# Editing a minibinder against an HTH arsR-type domain-containing protein

The target is a bacterial HTH arsR-type domain-containing protein.

Target sequence: MNQSMCESDAIHEAVVHDTLSKMRAEDDYIDLADLFKMFADKTRVKILYALEQNELCVCDLAVVLSMTKSAISHQLKGLRLANLVKSRREGQIVYYSLADDHVKEILDIGFAHRDE

Starting binder: GFYDRMLDKIGARLEELKAEFERRAAAAPSPLERDLIEIERLQQVLPFVEEKLKEAVGDEDATAVIAGIRMQAHKRLRKVQRDAAAWRAGREPQ

Predicted starting complex, target first:
């Protein structure tokens, strides 16, 4: 047998075919990458984490994060349109929270992995 | 700035489409027809968002957020398509 030959060529072929059969549509990867890009920002992650802990208005978020209300509102606008956060009005105050439990789970798993 | 103007344009267009399609959905005779109307709405949303994503090239923050909006629209479209398929098969969606 040639020493340069890989004994695992046949095993690699079977694994490659199995893996190909389990791959997803191309748009699924684009969507997942787009989701991670939303999280790939310190300020957005901090806002999302704060909202995981409590429903908060813009003023409270500004205090928690030591940022201006304008900067917080700037980020919240995009997060809301991308449905990572939701809002409700109570009187003159708008409160924000995470859009659903999946956003929470992504943050939790991300921190669990980081903390390992 | 550019980010705020871009997101305001997107938000305004999305609200316009929501209002138009809510009127049609209110007149829909069945859950299936309501789902088909929602699919139509999303098929108008996606090209508009793709256009805005192209316009945002060079602004990383805007690009990331608009791409996130696209992902949410794709997610909603897939869900509604599954719901419509369930209704066609005589089953209730999950």
């Amino acid at each position: 047998m040639n020493q340069s030959m890989c004994e695992s060529d046949a095993i690699h072929e079977a694994v490659v075919h199995d893996t190909l059969s389990k791959m997803r549509a191309e748009d699924d990867y684009i969507d997942l990458a787009d989701l991670f890009k939303m999280f790939a920002d310190k300020t957005r992650v901090k806002i999302l984490y704060a909202l995981e802990q409590n429903e908060l208005c813009v003023c409270d978020l500004a205090v928690v994060l030591s940022m201006t209300k304008s900067a917080i509102s700037h980020q919240l606008k995009g997060l809301r349109l991308a449905n990572l956060v939701k809002s409700r009005r109570e009187g003159q105050i708008v409160y924000y929270s995470l859009a659903d439990d999946h956003v929470k789970e992504i943050l939790d798993i991300g921190f669990a992995h980081r903390d390992e | 700035g550019f980010y705020d103007r871009m997101l305001d344009k997107i938000g305004a267009r999305l609200e316009e489409l929501k209002a138009e399609f809510e009127r049609r959905a209110a007149a829909a005779p069945s859950p299936l027809e309501r789902d088909l109307i929602e699919i139509e709405r999303l098929q108008q949303v996606l090209p508009f968002v793709e256009e805005k994503l192209k316009e945002a090239v060079g602004d990383e923050d805007a690009t990331a957020v608009i791409a996130g909006i696209r992902m949410q629209a794709h997610k909603r479209l897939r869900k509604v398509q599954r719901d419509a398929a369930a209704w066609r098969a005589g089953r209730e969606p999950q």

All structures and binding outcomes here are model predictions, so experiments might show something different.

## 1. Asp4Glu

The binder's Asp4, on helix 1, forms a salt bridge with the target's Lys77. Against the running best, which is still the starting design, Asp4Glu is predicted to leave binding about the same. The longer side chain gives up the salt bridge and rests against the target's His74, apparently an even trade. The edit is not kept.

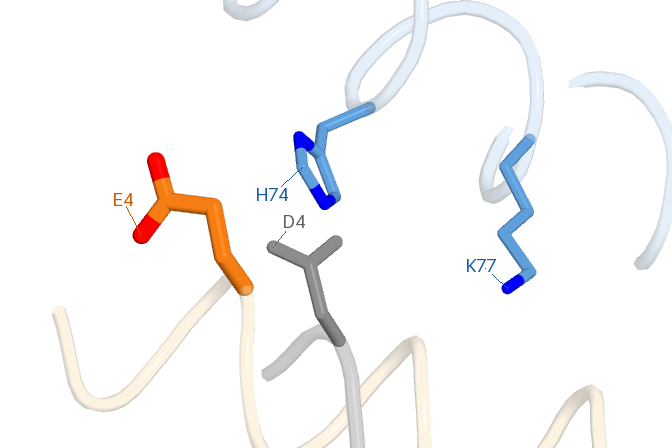
Asp4Glu beside the target's His74 and Lys77, with the old side chain in gray, the new one in orange and target residues in blue. Dashes in these pictures mark polar contacts in a single prediction; a bond that most other predictions lack is treated as absent in the text.

## 2. Asp4Pro/Asp8Ala/Ala64Glu

The binder's Asp4 and Asp8 both pair with the target's Lys77, and Ala64 on helix 3 sits against the target's Lys37. The modelled complex with this mutant binds far less tightly than the running best.

No reliable binding arrangement emerges, so there are no new contacts to read. Removing both acidic partners of Lys77 could be costly, as could putting proline in a helix or crowding position 64. None of these edits is kept.

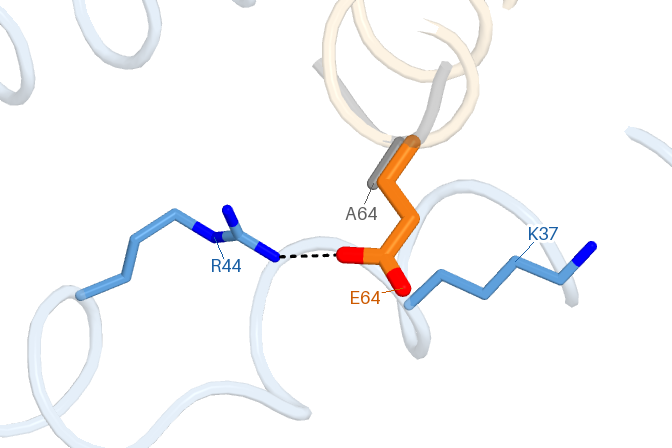
Ala64Glu with the target's Lys37 and Arg44.

## 3. Asp4Glu/Ile69Leu/Met71Phe

Asp4Glu returns at the Lys77 salt bridge, along with two helix 3 edits. The binder's Ile69 touches the target's Leu81 and Ala82, while Met71 lies across the target's Asp31, Asp34 and Leu35. In this mutant, the predicted interaction is strengthened, and it becomes the running best with all three edits.

Glu4 hydrogen-bonds to the target's His74, Leu69 keeps Leu81, and Phe71 covers Asp31 and Leu35. The binder's Ile10 and Val65 also reach Leu81, though its Gln72 leaves Ala82. Since Asp4Glu alone changes little, the gain probably comes from better nonpolar packing by one or both helix 3 edits.

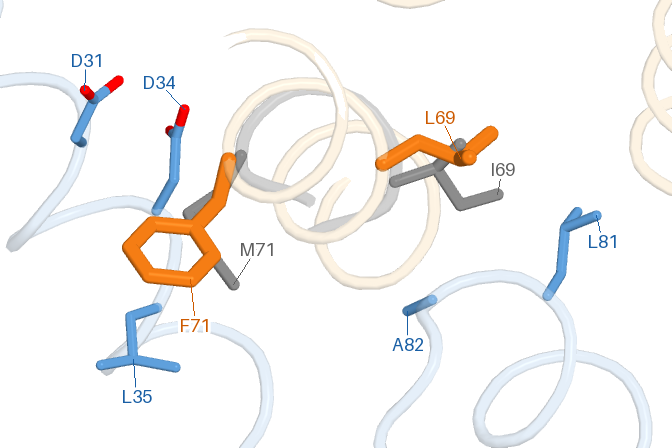
Met71Phe and Ile69Leu with the target's Asp31, Asp34, Leu35, Leu81 and Ala82.

## 4. Ala67Leu

Ala67, on the binder's helix 3, touches the target's Asp34 and Lys37. The binder with Ala67Leu is expected to roughly match the running best. Leucine meets the same residues, and the binder's Glu4 loses its hydrogen bond to the target's His74. These charged neighbours probably offer little reward for extra hydrocarbon, and alanine stays.

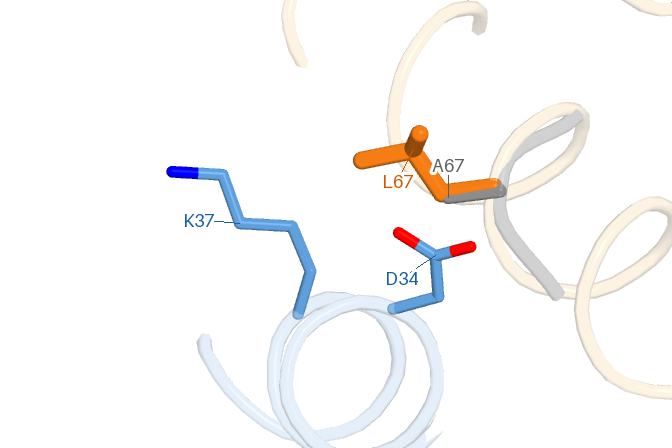
Ala67Leu with the target's Asp34 and Lys37.

## 5. Glu4Arg/Ala64Ser/Gln72Phe

The binder's Glu4 hydrogen-bonds to the target's His74, Ala64 touches its Lys37, and Gln72 rests on its Asn83. The predicted call on editing all three is a large reduction in binding.

The mutant has no dependable docked structure, and it is dropped. Arginine near the target's Lys77 might be repelled, but the other two edits could just as well be responsible.

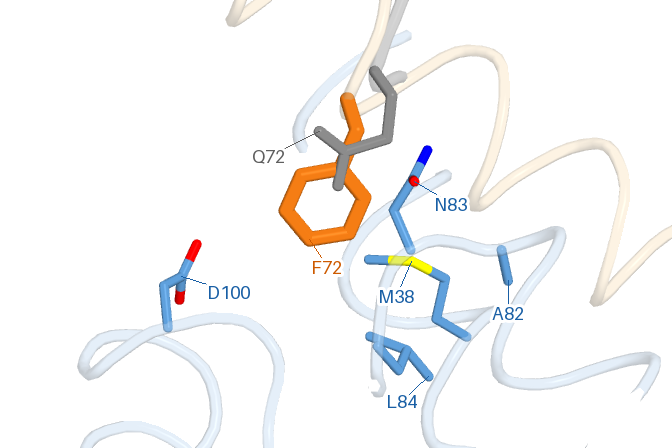
Gln72Phe with the target's Met38, Ala82, Asn83, Leu84 and Asp100.

## 6. Gly68Tyr

Gly68, in the binder's helix 3, only grazes the target's Asp34, Met38 and Ala82. Against the running best, Gly68Tyr is predicted to make a far better binder, and it is carried forward.

The tyrosine ring settles against the target's Leu35, Met38, Ala82 and Leu84. It likely fills a hydrophobic hollow that glycine leaves empty, and replacing glycine may steady the helix too. Elsewhere, the binder's Glu4 moves from the target's His74 to Lys77, and its Gln72 stops packing on Asn83. As a lone edit, Gly68Tyr gets the credit.

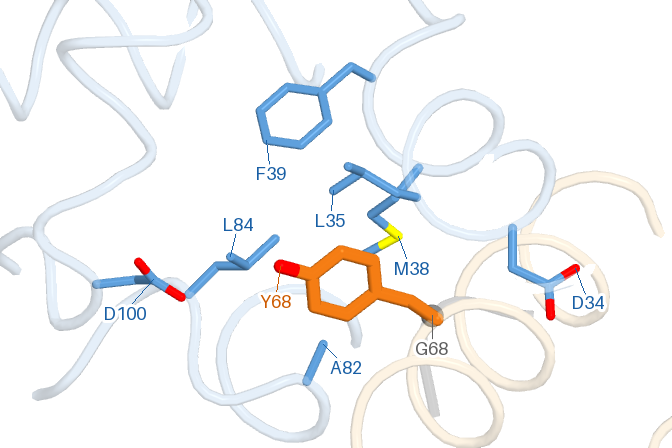
Gly68Tyr with the target's Asp34, Leu35, Met38, Phe39, Ala82, Leu84 and Asp100.

## 7. Ala67Leu

This edit is now tried next to Tyr68, with the binder's Ala67 still touching the target's Asp34 and Lys37. The modelled complex binds about as tightly as the running best. Leucine again finds no new partner, which suggests this position has room for bulk but little use for it. Alanine is retained.

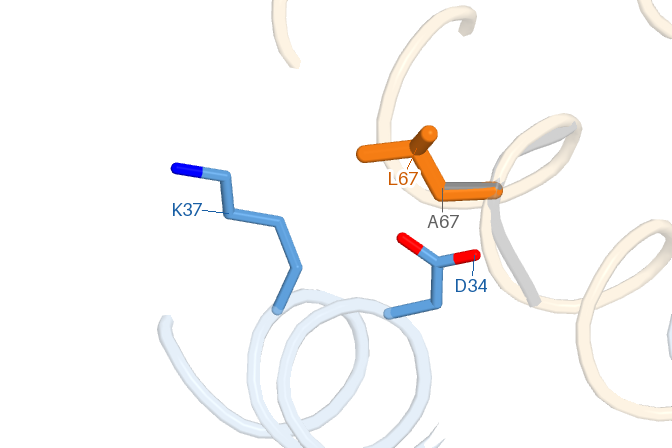
Ala67Leu beside the target's Asp34 and Lys37.

## 8. Tyr3Glu/Ile10Val/Arg70Val

The binder's Tyr3 lies against the target's His74 and hydrogen-bonds to the backbone of His74 and Gly78. Its Ile10 touches the target's Leu81, and its Arg70 forms a salt bridge with Asp34. In this mutant, the predicted interaction is greatly weakened.

The model cannot place the binder with confidence. Losing an aromatic anchor, trimming a nonpolar contact and removing a charge pair could each contribute. The running best stands.

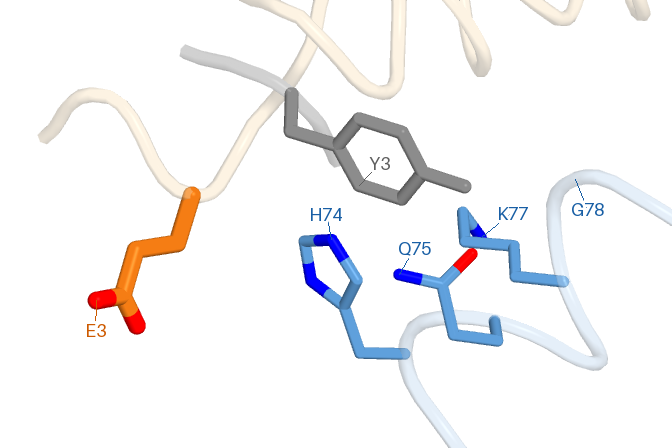
Tyr3Glu, laid onto the earlier design's pose, with the target's His74, Gln75, Lys77 and Gly78.

## 9. Phe71Ser

The binder's Phe71 covers the target's Asp31 and Leu35. With Phe71Ser, the binder is expected to underperform the running best.

Serine touches Asp31 and hydrogen-bonds to Asp34, but does not reach Leu35. The binder's Tyr68 picks up the target's Asp34 and its Arg78 pairs with Asp27, while its Ala64 loses Lys37 and Met38 and its Val65 loses Leu81. The new polar contacts apparently cannot make up for the lost nonpolar packing, so Phe71 stays.

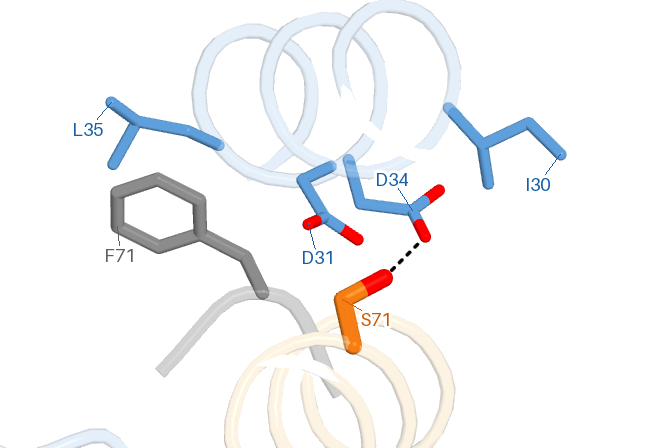
Phe71Ser with the target's Ile30, Asp31, Asp34 and Leu35.

## 10. Glu4Ser

The binder's Glu4 now leans on the target's Lys77. The predicted call for Glu4Ser is essentially no effect on binding. Serine hydrogen-bonds to the same lysine. With aspartate, glutamate and serine performing alike, a negative charge here seems dispensable, perhaps because the binder's Asp8 already pairs with Lys77. Glu4 remains.

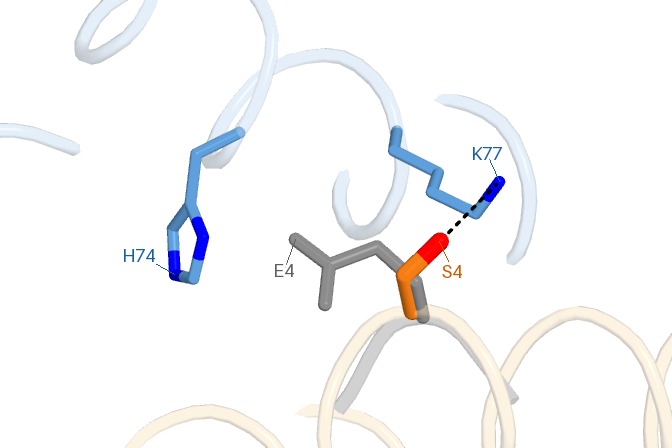
Glu4Ser with the target's His74 and Lys77.

## 11. Tyr3Gln/Asp8Phe/Ala67Asn

The binder's Tyr3 holds the target's His74 and Gly78, Asp8 pairs with its Lys77, and Ala67 touches its Asp34 and Lys37. Against the running best, these edits are predicted to leave a far poorer binder, and they are discarded.

No trustworthy complex is obtained. Stripping helix 1 of both its ring and its salt bridge is a plausible cause, though asparagine, a weak helix former, may also hurt at position 67.

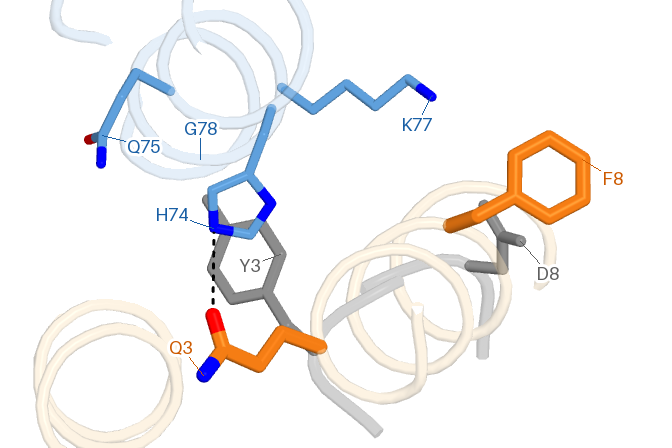
Tyr3Gln and Asp8Phe with the target's His74, Gln75, Lys77 and Gly78.

## 12. Ala64Ile/Val65Tyr/Leu69Met

On the binder's helix 3, Ala64 touches the target's Lys37 and Met38, Val65 sits against its Met38, Gly78 and Leu81, and Leu69 also meets Leu81. The modelled complex with this mutant binds less tightly than the running best, which stays.

Ile64 and Met69 keep the same partners. Tyr65 loses Leu81 but reaches the target's Arg44 and Leu79 and hydrogen-bonds to Gln75. The binder's Ala67 loses Lys37, and its Asp61 moves away from the like-charged Asp41 of the target. These contacts do not explain the decline well, though the added bulk may disturb how the helix seats.

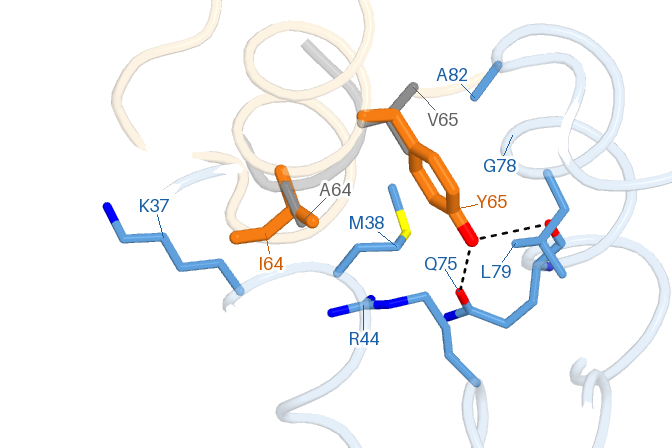
Val65Tyr and Ala64Ile with the target's Lys37, Met38, Arg44, Gln75, Gly78, Leu79 and Ala82.

## 13. Gln72Lys

Gln72, on the binder's helix 3, hydrogen-bonds to the backbone of the target's Ala82. In the Gln72Lys mutant, the predicted interaction is preserved at about the same strength. Lysine instead forms a salt bridge with the target's Asp100. One polar contact seems to substitute for another, and the edit is not adopted.

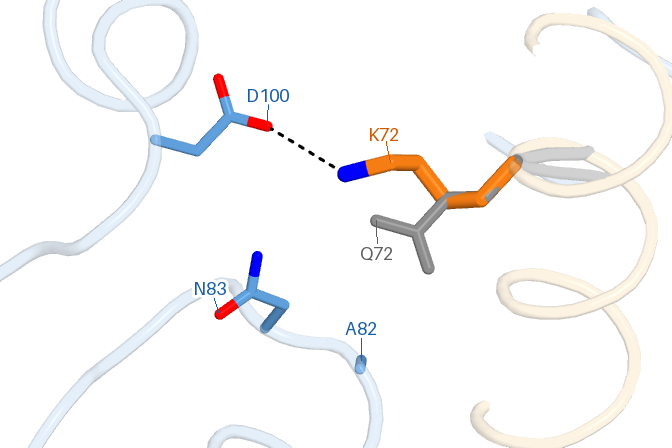
Gln72Lys with the target's Ala82, Asn83 and Asp100.

## 14. Ala64Asp/Tyr68Ile/Phe71Val

The binder's Ala64 touches the target's Lys37 and Met38, Tyr68 lies among its Leu35, Met38, Ala82 and Leu84, and Phe71 covers its Asp31 and Leu35. The binder with these edits is expected to fall far short of the running best, so none is kept.

Asp64 gains salt bridges to the target's Lys37 and Arg44 but leaves Met38. Ile68 no longer reaches Leu84, Val71 loses Leu35, and the binder's Ala67 loses Lys37. The edits cannot be separated, but shrinking both rings is the likely cost, in line with Gly68Tyr and Phe71Ser.

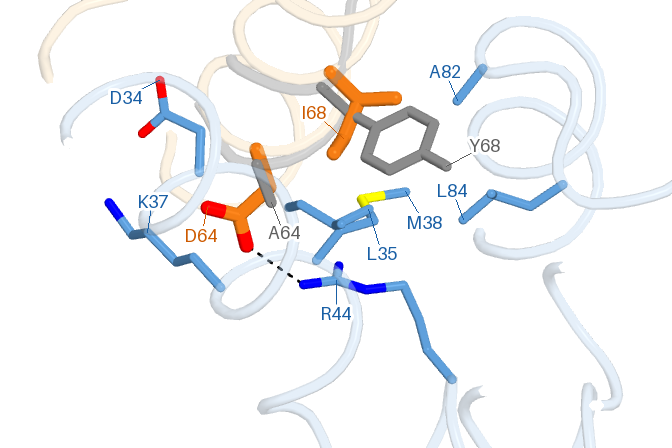
Tyr68Ile and Ala64Asp with the target's Asp34, Leu35, Lys37, Met38, Arg44, Ala82 and Leu84.

## 15. Leu7Met/Ala67Ser/Leu69Pro

The binder's Leu7 touches the target's Lys77 and Leu81, Ala67 meets its Asp34 and Lys37, and Leu69 rests on Leu81. The predicted call is sharply reduced binding, and the mutant is set aside.

Its placement on the target is too uncertain to interpret. Proline is the main suspect, since it would break backbone hydrogen bonding in helix 3 right beside the binder's Tyr68, but it is not tested alone.

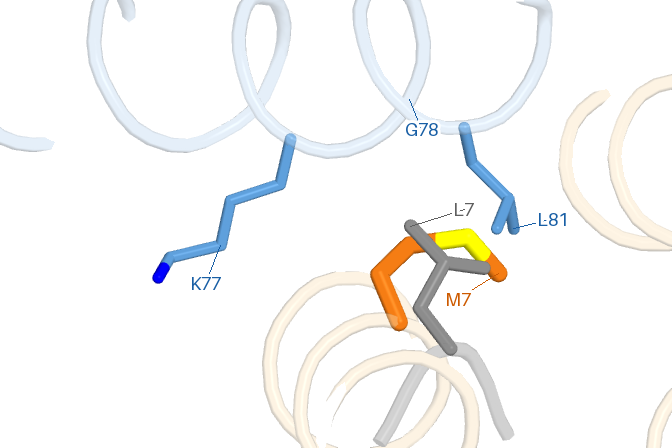
Leu7Met with the target's Lys77, Gly78 and Leu81.

## 16. Leu14Glu/Asp61Glu/Arg78Ile

The binder's Leu14 just brushes the target's Leu81. Its Asp61 sits near the target's Asp41, pairs with Arg44 and hydrogen-bonds to His74 and Gln75. Its Arg78 forms salt bridges with the target's Asp28 and Asp31. Against the running best, this mutant is predicted to be a much poorer binder, and it is not kept.

No convincing bound structure results. Isoleucine cannot make arginine's salt bridges, Glu61 may be too long for its polar network, and Glu14 could unsettle the binder's own packing. Which matters most is unresolved.

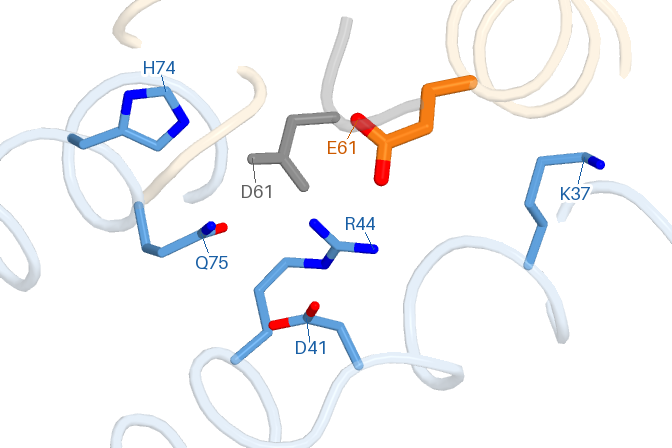
Asp61Glu, laid onto the earlier design's pose, with the target's Lys37, Asp41, Arg44, His74 and Gln75.

## What the predictions favor

The overall best is mutant 6, carrying Asp4Glu/Gly68Tyr/Ile69Leu/Met71Phe. It is predicted to bind far better than the start, with a confidently modelled interface.

Final binder: GFYERMLDKIGARLEELKAEFERRAAAAPSPLERDLIEIERLQQVLPFVEEKLKEAVGDEDATAVIAYLRFQAHKRLRKVQRDAAAWRAGREPQ

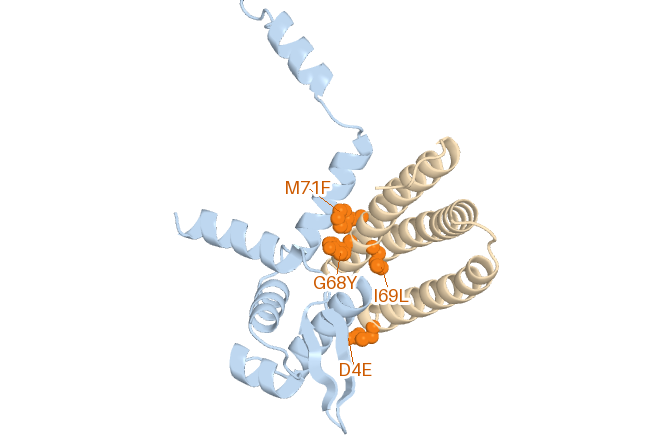
The final complex, with the target in pale blue, the binder in pale orange and the side chains that differ from the start as orange spheres.

Above all, the predictions favor large aromatic side chains on helix 3: Tyr68 against the target's Leu35, Met38, Ala82 and Leu84, and Phe71 over its Asp31 and Leu35. Single edits support both positions. The binder's Leu7, Ile10, Val65 and Leu69 add aliphatic packing around the target's Leu81.

Around this core, the best design matches the target's charges. The binder's Asp8 and Asp61 meet the target's Lys77 and Arg44, while its Arg70 meets Asp34 and its Arg78 meets Asp28 and Asp31. The binder's Tyr3 adds a ring and backbone hydrogen bonds at the target's His74 and Gly78. Keeping these residues and the small Ala64 looks prudent, although they are only ever changed in combination.

Binder positions 4, 67 and 72 accept the single edits tried, with no predicted gain. The predictions argue against shrinking the rings at 68 and 71 or trading nonpolar packing for extra polar contacts. More tentatively, they disfavor added bulk at 64 and 65, proline in the contacting helices, and removing several polar anchors at once.